# Nanobody substitutions against bacterial ribonuclease VapC

The target is the bacterial ribonuclease VapC: MSAPPRRLLDSYAILVLLADEEGAARVADLLREAIETDVPLLVNEINVGEVYYIVARHRSLDDAERALDHLESLPVEVVGNTLDDVLDAARVKAKHPLSYADAFAVATAARFDATVVTGDREFEAVETIVDVEWI

The starting nanobody, numbered sequentially along the chain: QVQLQESGGGLVQAGGSLRLSCAASGSFSKILGMGWYRQAPGKQRELLASIIGGGFTDYADSVKDRFTISRDNAKNTVYLQINSLKPEDTAVYYCNSLGRDYDDRVDRYWGQGTQVTVSS

The predicted pose of the binder on its target:
């Protein structure tokens, strides 16, 4: 284990990444490492969709589109889901007190042997099955 | 079912400051975002500031340099610091939230409002 594990951002971490200078400073080292190593940060497409609808409902569709454009400019790899991947997330949801979107973050991190980057305390319930980097 | 309770309004002289608070309570798994609106008599309700997730903030241009939104995650409470108040800031200030229940249903909730009156 000589290299740092890959990092997967949940919806909370995506929002921190999109935030103003204060929020961006929290994840600045992660972004720098991703650029320097040419190894992007991971996000599940479901968590991108969650960020989108939260911004759209709380602010506007235009703001949600700008948030998506911003995310696309960053060193981030958006990961899709097969039915098998969805069922893996569903098994996490069935066993643990998480939202469905958070269950995708957990299942995806397990699939890529990655650490979940989050400040969402819901992930305390799953620290026994995935590594969590708290921000 | 999120309940929102605003506080901190009142009468203040022009140039003064107030800090509004909004506490979320009730049955929810997570508060996804919170924000502040205001409505002056005869006007439409306008969004002033919002905070989503861990710190993703946004402000209306009209208040950007005078108002600051912040939150206390442990208390599910959002604050609006309103400085350099002008008579035209007189309005009812409403808290709003986007809450998720234990069935992953997401709904938008409103508080009852708190009156801010700015005297000249």
């Amino acid at each position: 284990m000589s290299a740092p594990p890959r990092r997967l951002l949940d919806s909370y971490a995506i929002l921190v990444l999109l935030a103003d200078e204060e929020g961006a400073a929290r994840v600045a080292d992660l972004l720098r490492e991703a650029i320097e190593t040419d190894v992007p940060l991971l996000v599940n497409e479901i968590n991108v969709g969650e960020v989108y609808y939260i911004v759209a409902r709380h602010r506007s569709l235009d703001d949600a589109e700008r948030a998506l454009d911003h995310l696309e400019s960053l060193p981030v790899e958006v990961v899709g889901n097969t039915l098998d991947d969805v069922l893996d997330a569903a098994r996490v949801k069935a066993k643990h007190p998480l939202s469905y979107a958070d269950a995708f973050a957990v299942a995806t991190a397990a699939r890529f042997d990655a650490t979940v980057v989050t400040g969402d305390r819901e992930f305390e319930a799953v620290e026994t099955i995935v590594d969590v980097e708290w921000i | 079912q999120v309940q929102l309770q605003e506080s901190g309004g009142g009468l203040v002289q022009a140039g003064g400051s107030l800090r509004l608070s909004c506490a979320a309570s009730g049955s929810f798994s997570k508060i996804l975002g919170m924000g502040w609106y205001r409505q002056a008599p005869g006007k439409q309700r306008e969004l002033l500031a919002s905070i989503i997730g861990g710190g993703f903030t946004d402000y209306a241009d009209s208040v950007k340099d005078r108002f600051t939104i912040s939150r206390d995650n442990a208390k599910n409470t959002v604050y609006l610091q309103i400085n350099s108040l002008k008579p035209e800031d007189t309005a009812v200030y409403y808290c709003n939230s986007l809450g998720r229940d234990y069935d992953d249903r997401v709904d938008r909730y409103w508080g009852q409002g708190t009156q801010v009156t700015v005297s000249s």

All structures and effects here are computed, not measured, and come from comparing predicted interfaces.

## Valine in place of Ile52

The predicted affinity conferred by valine in place of Ile52 falls far below that of the starting nanobody, which remains the working design. In CDR2, Ile52 rests against the target's Leu15, Ile54, Val55, His58 and Arg59. The variant has no reliable placement, perhaps because the shorter side chain underfills this largely hydrophobic patch in the present loop.

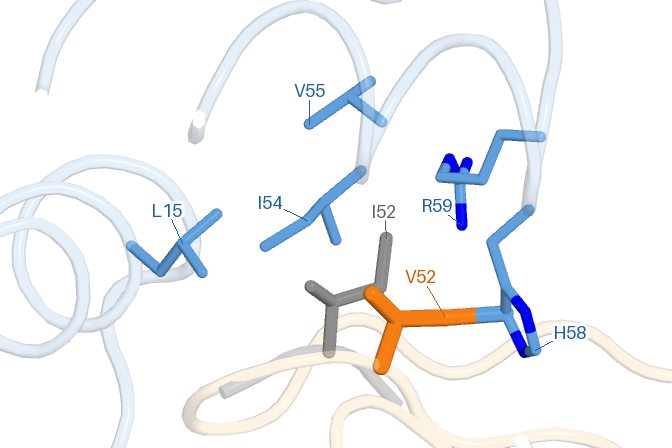
Valine in place of Ile52 near target Leu15, Ile54, Val55, His58 and Arg59, with the old side chain gray, the new one orange and the target's residues blue. In every panel, a dashed line is a polar contact in that particular model; the text counts only contacts that most of the models share.

## Phenylalanine in place of Ile51, threonine in place of Ile52, phenylalanine in place of Tyr102

Together, these substitutions sharply impair predicted binding. Binder Ile51 only grazes target His58 and Arg59, and binder Tyr102, in CDR3, has no lasting contact. Threonine brings a hydroxyl to the greasy patch that Ile52 covers, a plausible cost, but the binding mode is uncertain and the effects cannot be separated.

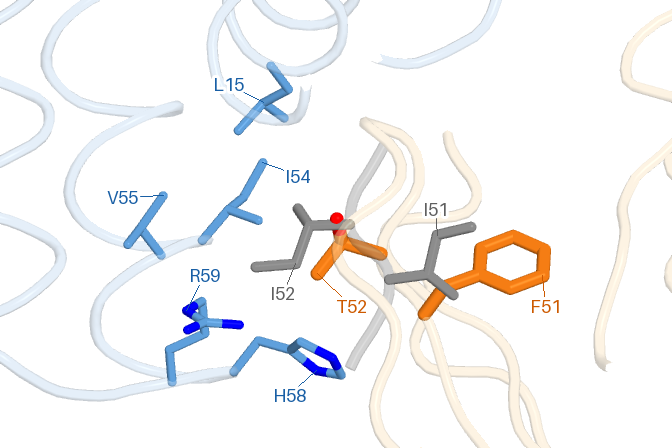
Phenylalanine in place of Ile51 and threonine in place of Ile52, with target Leu15, Ile54, Val55, His58 and Arg59.

## Alanine in place of Gly33

When alanine replaces Gly33, the modelled complex is tighter. This CDR1 glycine hardly reaches target His58, whereas alanine packs against it. The added methyl probably fills a small gap, and Ala33 joins the working design.

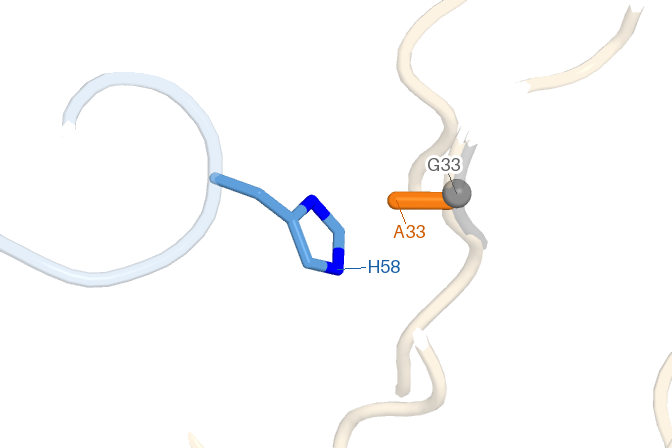
Alanine in place of Gly33, beside target His58.

## Valine in place of Gly55, histidine in place of Asn96, glutamate in place of Leu98

The affinity computed for this combination trails the working design's by a wide margin, and no dependable pose emerges. Binder Gly55 and Asn96 only brush target Ala19 and His58, respectively. Leu98, in CDR3, lies against target Ile54 and Arg57, so glutamate brings charge to a nonpolar contact, though any of the substitutions could contribute.

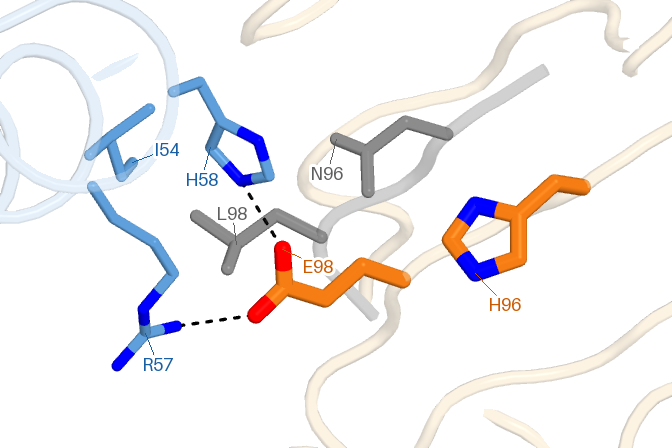
Histidine in place of Asn96 and glutamate in place of Leu98, with target Ile54, Arg57 and His58.

## Arginine in place of Gly54, asparagine in place of Asp104, serine in place of Asp107

This set greatly reduces expected binding and leaves the docking unresolved. Binder Gly54 skims target Tyr12 and Arg26, and Asp107 skims Arg57. Asp104 does more: it forms a salt bridge with target Lys93, packs against Ser99 and hydrogen-bonds to the Tyr100 backbone. Neutral asparagine cannot keep the salt bridge, which may be part of the cost.

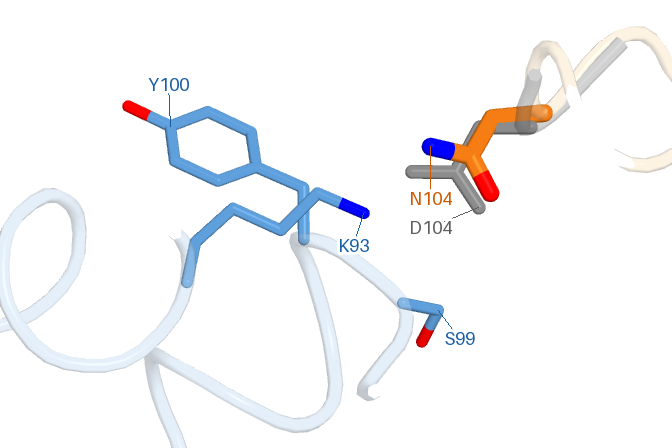
Asparagine in place of Asp104, overlaid on the earlier pose, with target Lys93, Ser99 and Tyr100.

## Glutamate in place of Leu98

With glutamate alone replacing Leu98, the predicted complex is much weaker and its geometry uncertain. Target Arg57 might seem to invite an acid, but leucine's packing against it and Ile54 appears to matter more. This substitution could by itself account for the earlier result with Val55 and His96 in the binder.

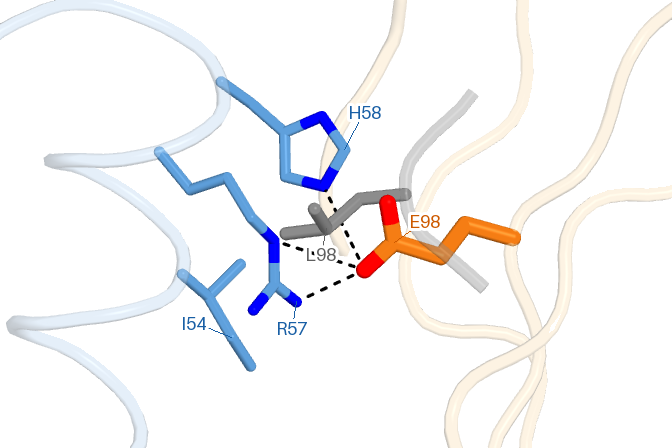
Glutamate in place of Leu98, with target Ile54, Arg57 and His58.

## Tyrosine in place of Lys30

Tyrosine in place of Lys30 confers far less predicted affinity than the working design has. This CDR1 lysine forms salt bridges with an acidic cluster on the target: Asp102, Asp120 and Glu122. An uncharged ring cannot replace them, which may be why the model finds no settled complex.

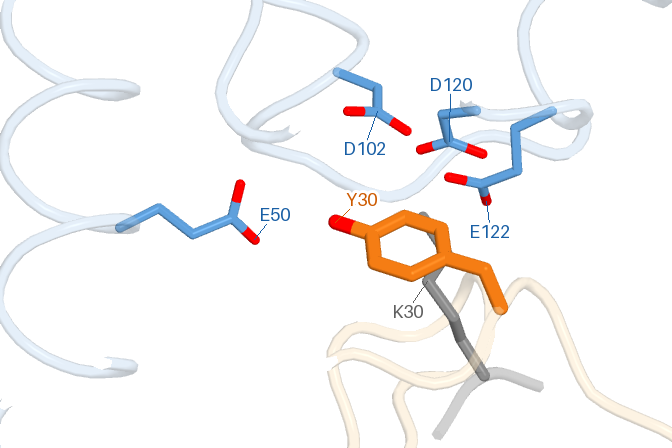
Tyrosine in place of Lys30, with target Glu50, Asp102, Asp120 and Glu122.

## Proline in place of Gly35

Proline in place of Gly35 severely impairs modelled binding and yields no trustworthy pose. The glycine's faint contact with target His58 does not explain this. Proline restricts the backbone and lacks an amide hydrogen, so it may distort the strand that carries binder Ala33 and Met34.

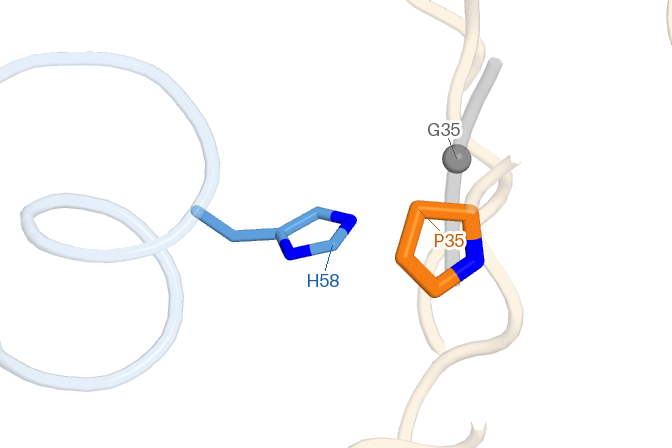
Proline in place of Gly35, near target His58.

## Tyrosine in place of Asp104

When tyrosine replaces Asp104, the computed complex is far weaker, with no clear binding mode. A compact carboxylate suits the site formed by target Lys93, Ser99 and the Tyr100 backbone. Tyrosine, like asparagine before it, removes the charge, and its bulk may add to the cost.

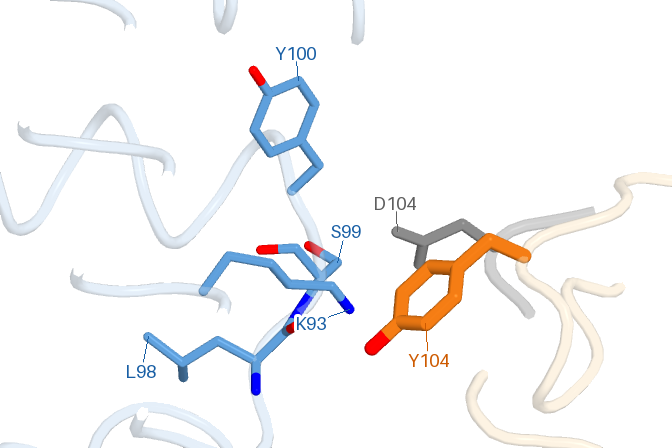
Tyrosine in place of Asp104, overlaid on the earlier pose, with target Lys93, Leu98, Ser99 and Tyr100.

## Alanine in place of Lys30

The expected affinity with alanine in place of Lys30 lies well below the working design's, and the placement is again unreliable. Alanine is too small to crowd target Asp102, Asp120 or Glu122. Taken with tyrosine, it suggests that the positive charge is what matters.

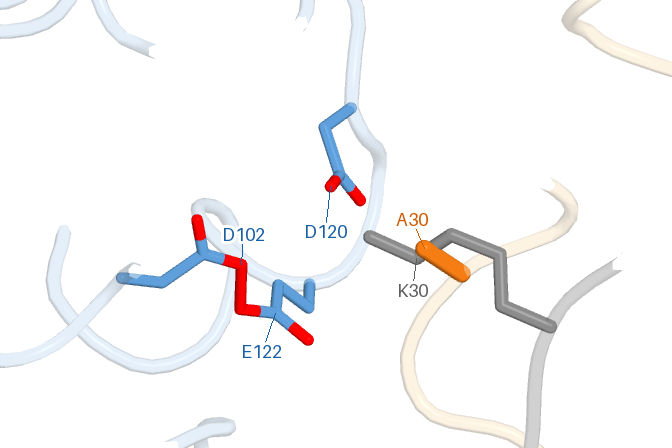
Alanine in place of Lys30, with target Asp102, Asp120 and Glu122.

## Phenylalanine in place of Leu98

Phenylalanine in place of Leu98 cuts predicted binding steeply, leaving no credible pose. It is hydrophobic like leucine, so polarity cannot be the whole story here. The space beside target Ile54 and Arg57 seems to want leucine's size and branched shape as well.

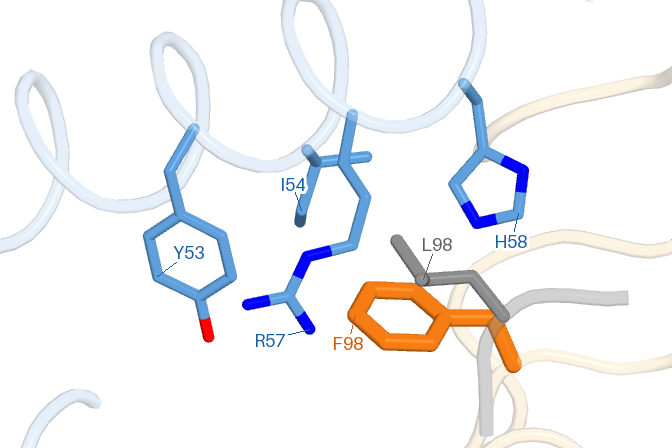
Phenylalanine in place of Leu98, with target Tyr53, Ile54, Arg57 and His58.

## Tyrosine in place of Phe56

When tyrosine replaces Phe56 in CDR2, the predicted complex is tighter, and Tyr56 enters the working design. Both rings lie against target Leu15, Leu18, Ala19 and Arg59, and both residues make a backbone hydrogen bond with Arg59. The hydroxyl has no evident partner, so the contacts leave the gain unexplained.

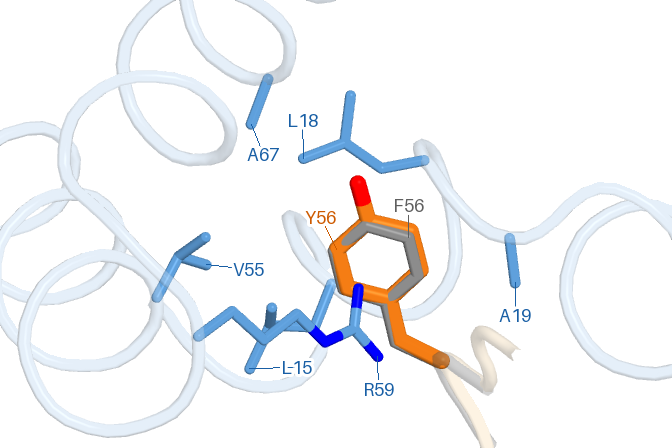
Tyrosine in place of Phe56, with target Leu15, Leu18, Ala19, Val55, Arg59 and Ala67.

## Arginine in place of Met34

The modelled affinity conferred by arginine in place of Met34 falls far short of the working design's, and the pose is in doubt. Met34 meets target His58 through a backbone hydrogen bond, which arginine could in principle keep. This side chain usually points into a nanobody's core, where a charge may upset the fold.

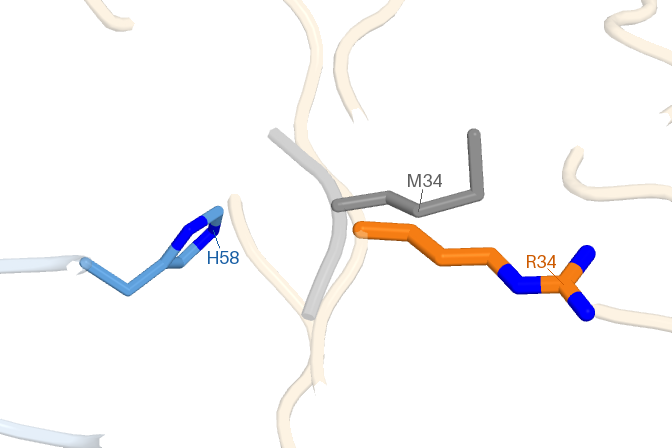
Arginine in place of Met34, beside target His58.

## Threonine in place of Ser50

Threonine in place of Ser50 greatly impairs computed binding. This CDR2 serine sits against target His58 and Arg59 and hydrogen-bonds to the latter. Threonine keeps the hydroxyl yet gives no convincing complex, suggesting that its extra methyl crowds the site or turns the hydroxyl away.

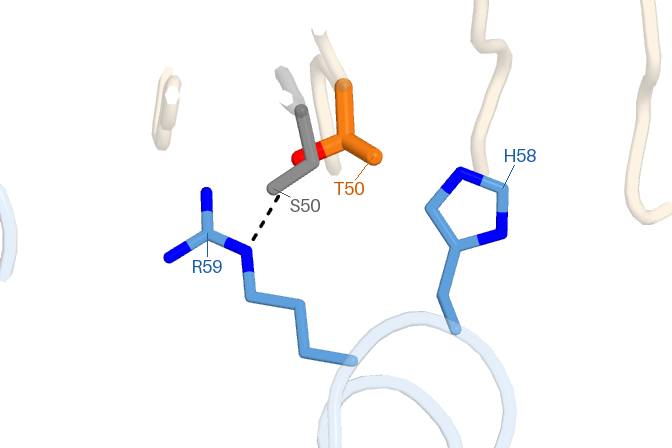
Threonine in place of Ser50, with target His58 and Arg59.

## Tyrosine in place of Lys30, lysine in place of Gly53, tryptophan in place of Asp107

When these are introduced together, the predicted complex is much weaker and poorly defined. Binder Gly53 and Asp107 make only glancing contact with target Leu15 and Arg57, respectively, while Lys30 now pairs with Asp120. Tyr30 was already costly alone, so little can be concluded about the other substitutions.

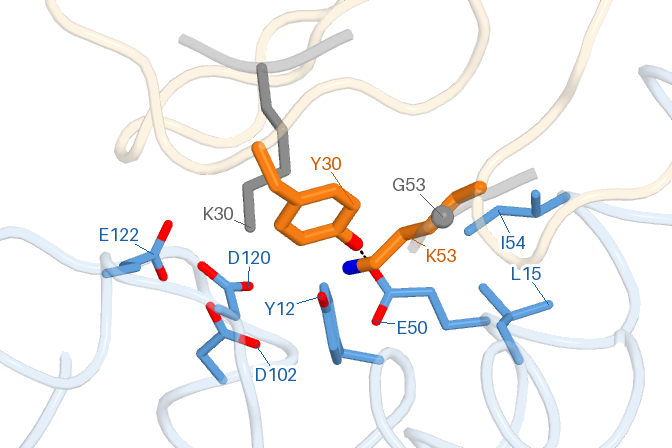
Tyrosine in place of Lys30 and lysine in place of Gly53, with target Tyr12, Leu15, Glu50, Ile54, Asp102, Asp120 and Glu122.

## Glutamate in place of Asp58

The predicted affinity with glutamate in place of Asp58 roughly equals that of the working design, which keeps aspartate. Both CDR2 acids rest on target Arg59 and sit near the like-charged Asp63. Glutamate adds a salt bridge to Arg59, and binder Ile52 gains contact with target Ile54. The lingering repulsion and a more flexible side chain may offset these gains.

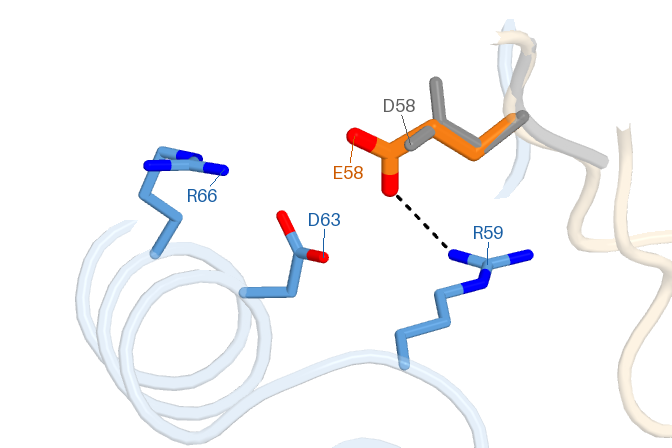
Glutamate in place of Asp58, with target Arg59, Asp63 and Arg66.

## Valine in place of Ile52, proline in place of Gly54, glutamine in place of Arg100

This combination improves predicted binding and becomes the working design. Val52 keeps target Leu15 and Arg59 but loses Val55 and His58. Pro54 packs against target Tyr12, which glycine only skimmed. In CDR3, Gln100 gives up arginine's salt bridge to target Glu50 and just brushes Glu50 and Ser99. Binder Tyr56 also trades target Ala19 for Ala67.

Valine was very costly alone in the starting nanobody, so its effect seems to depend on context, which now includes Ala33 and Tyr56. Proline may stiffen CDR2 in a shape that suits it, but no single substitution can be credited.

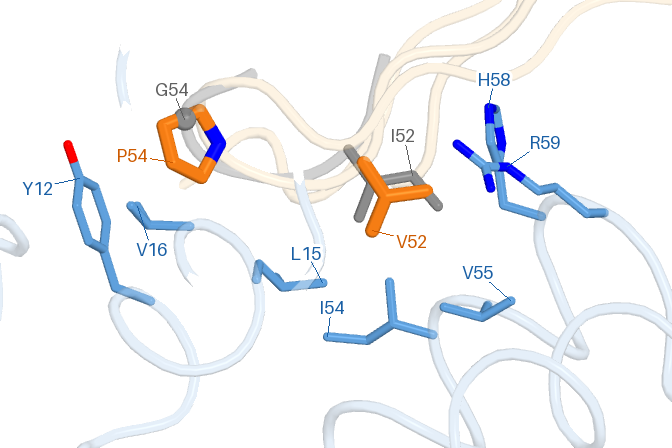
Valine in place of Ile52 and proline in place of Gly54, with target Tyr12, Leu15, Val16, Ile54, Val55, His58 and Arg59.

## The resulting design

The best design overall carries Ala33, Val52, Pro54, Tyr56 and Gln100. It is predicted to bind far better than the start, with a confidently modelled interface.

Its sequence is: QVQLQESGGGLVQAGGSLRLSCAASGSFSKILAMGWYRQAPGKQRELLASIVGPGYTDYADSVKDRFTISRDNAKNTVYLQINSLKPEDTAVYYCNSLGQDYDDRVDRYWGQGTQVTVSS

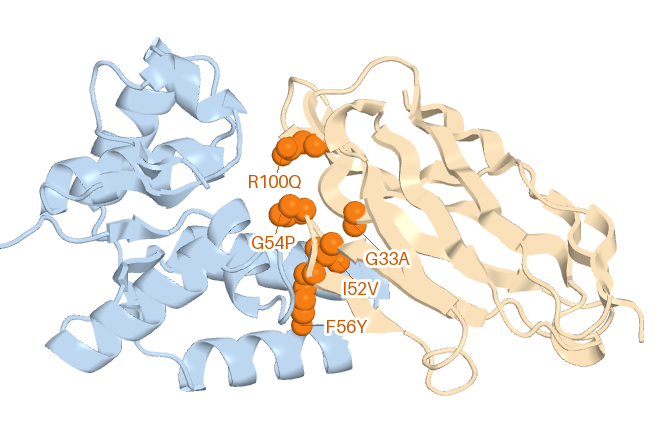
The whole final complex, with the target pale blue, the binder pale orange and the side chains that differ from the start as orange spheres.

## What VapC wants from a binder

The predictions favor charged anchors: binder Lys30 facing target Asp102, Asp120 and Glu122, and binder Asp104 facing Lys93 and the Tyr100 backbone. Every variant that neutralizes either fares much worse. The salt bridge from binder Arg100 can be spared, at least alongside Val52 and Pro54.

Along the target's helices, the predictions favor closely fitted side chains: binder Ala33 against His58, Leu98 by Arg57, a small Ser50 bonding to Arg59, and Tyr56 over Leu15 and Leu18. Binder position 52 suits an aliphatic residue, with valine supported only in the final combination, where Pro54 meets target Tyr12. Either acid serves at binder position 58. Binder Met34 and Val106, the latter never varied, add backbone hydrogen bonds with target His58 and Arg57, respectively.

The substitutions to avoid in the binder, by these predictions, are glutamate or phenylalanine at 98, threonine at 50, arginine at 34 and proline at 35.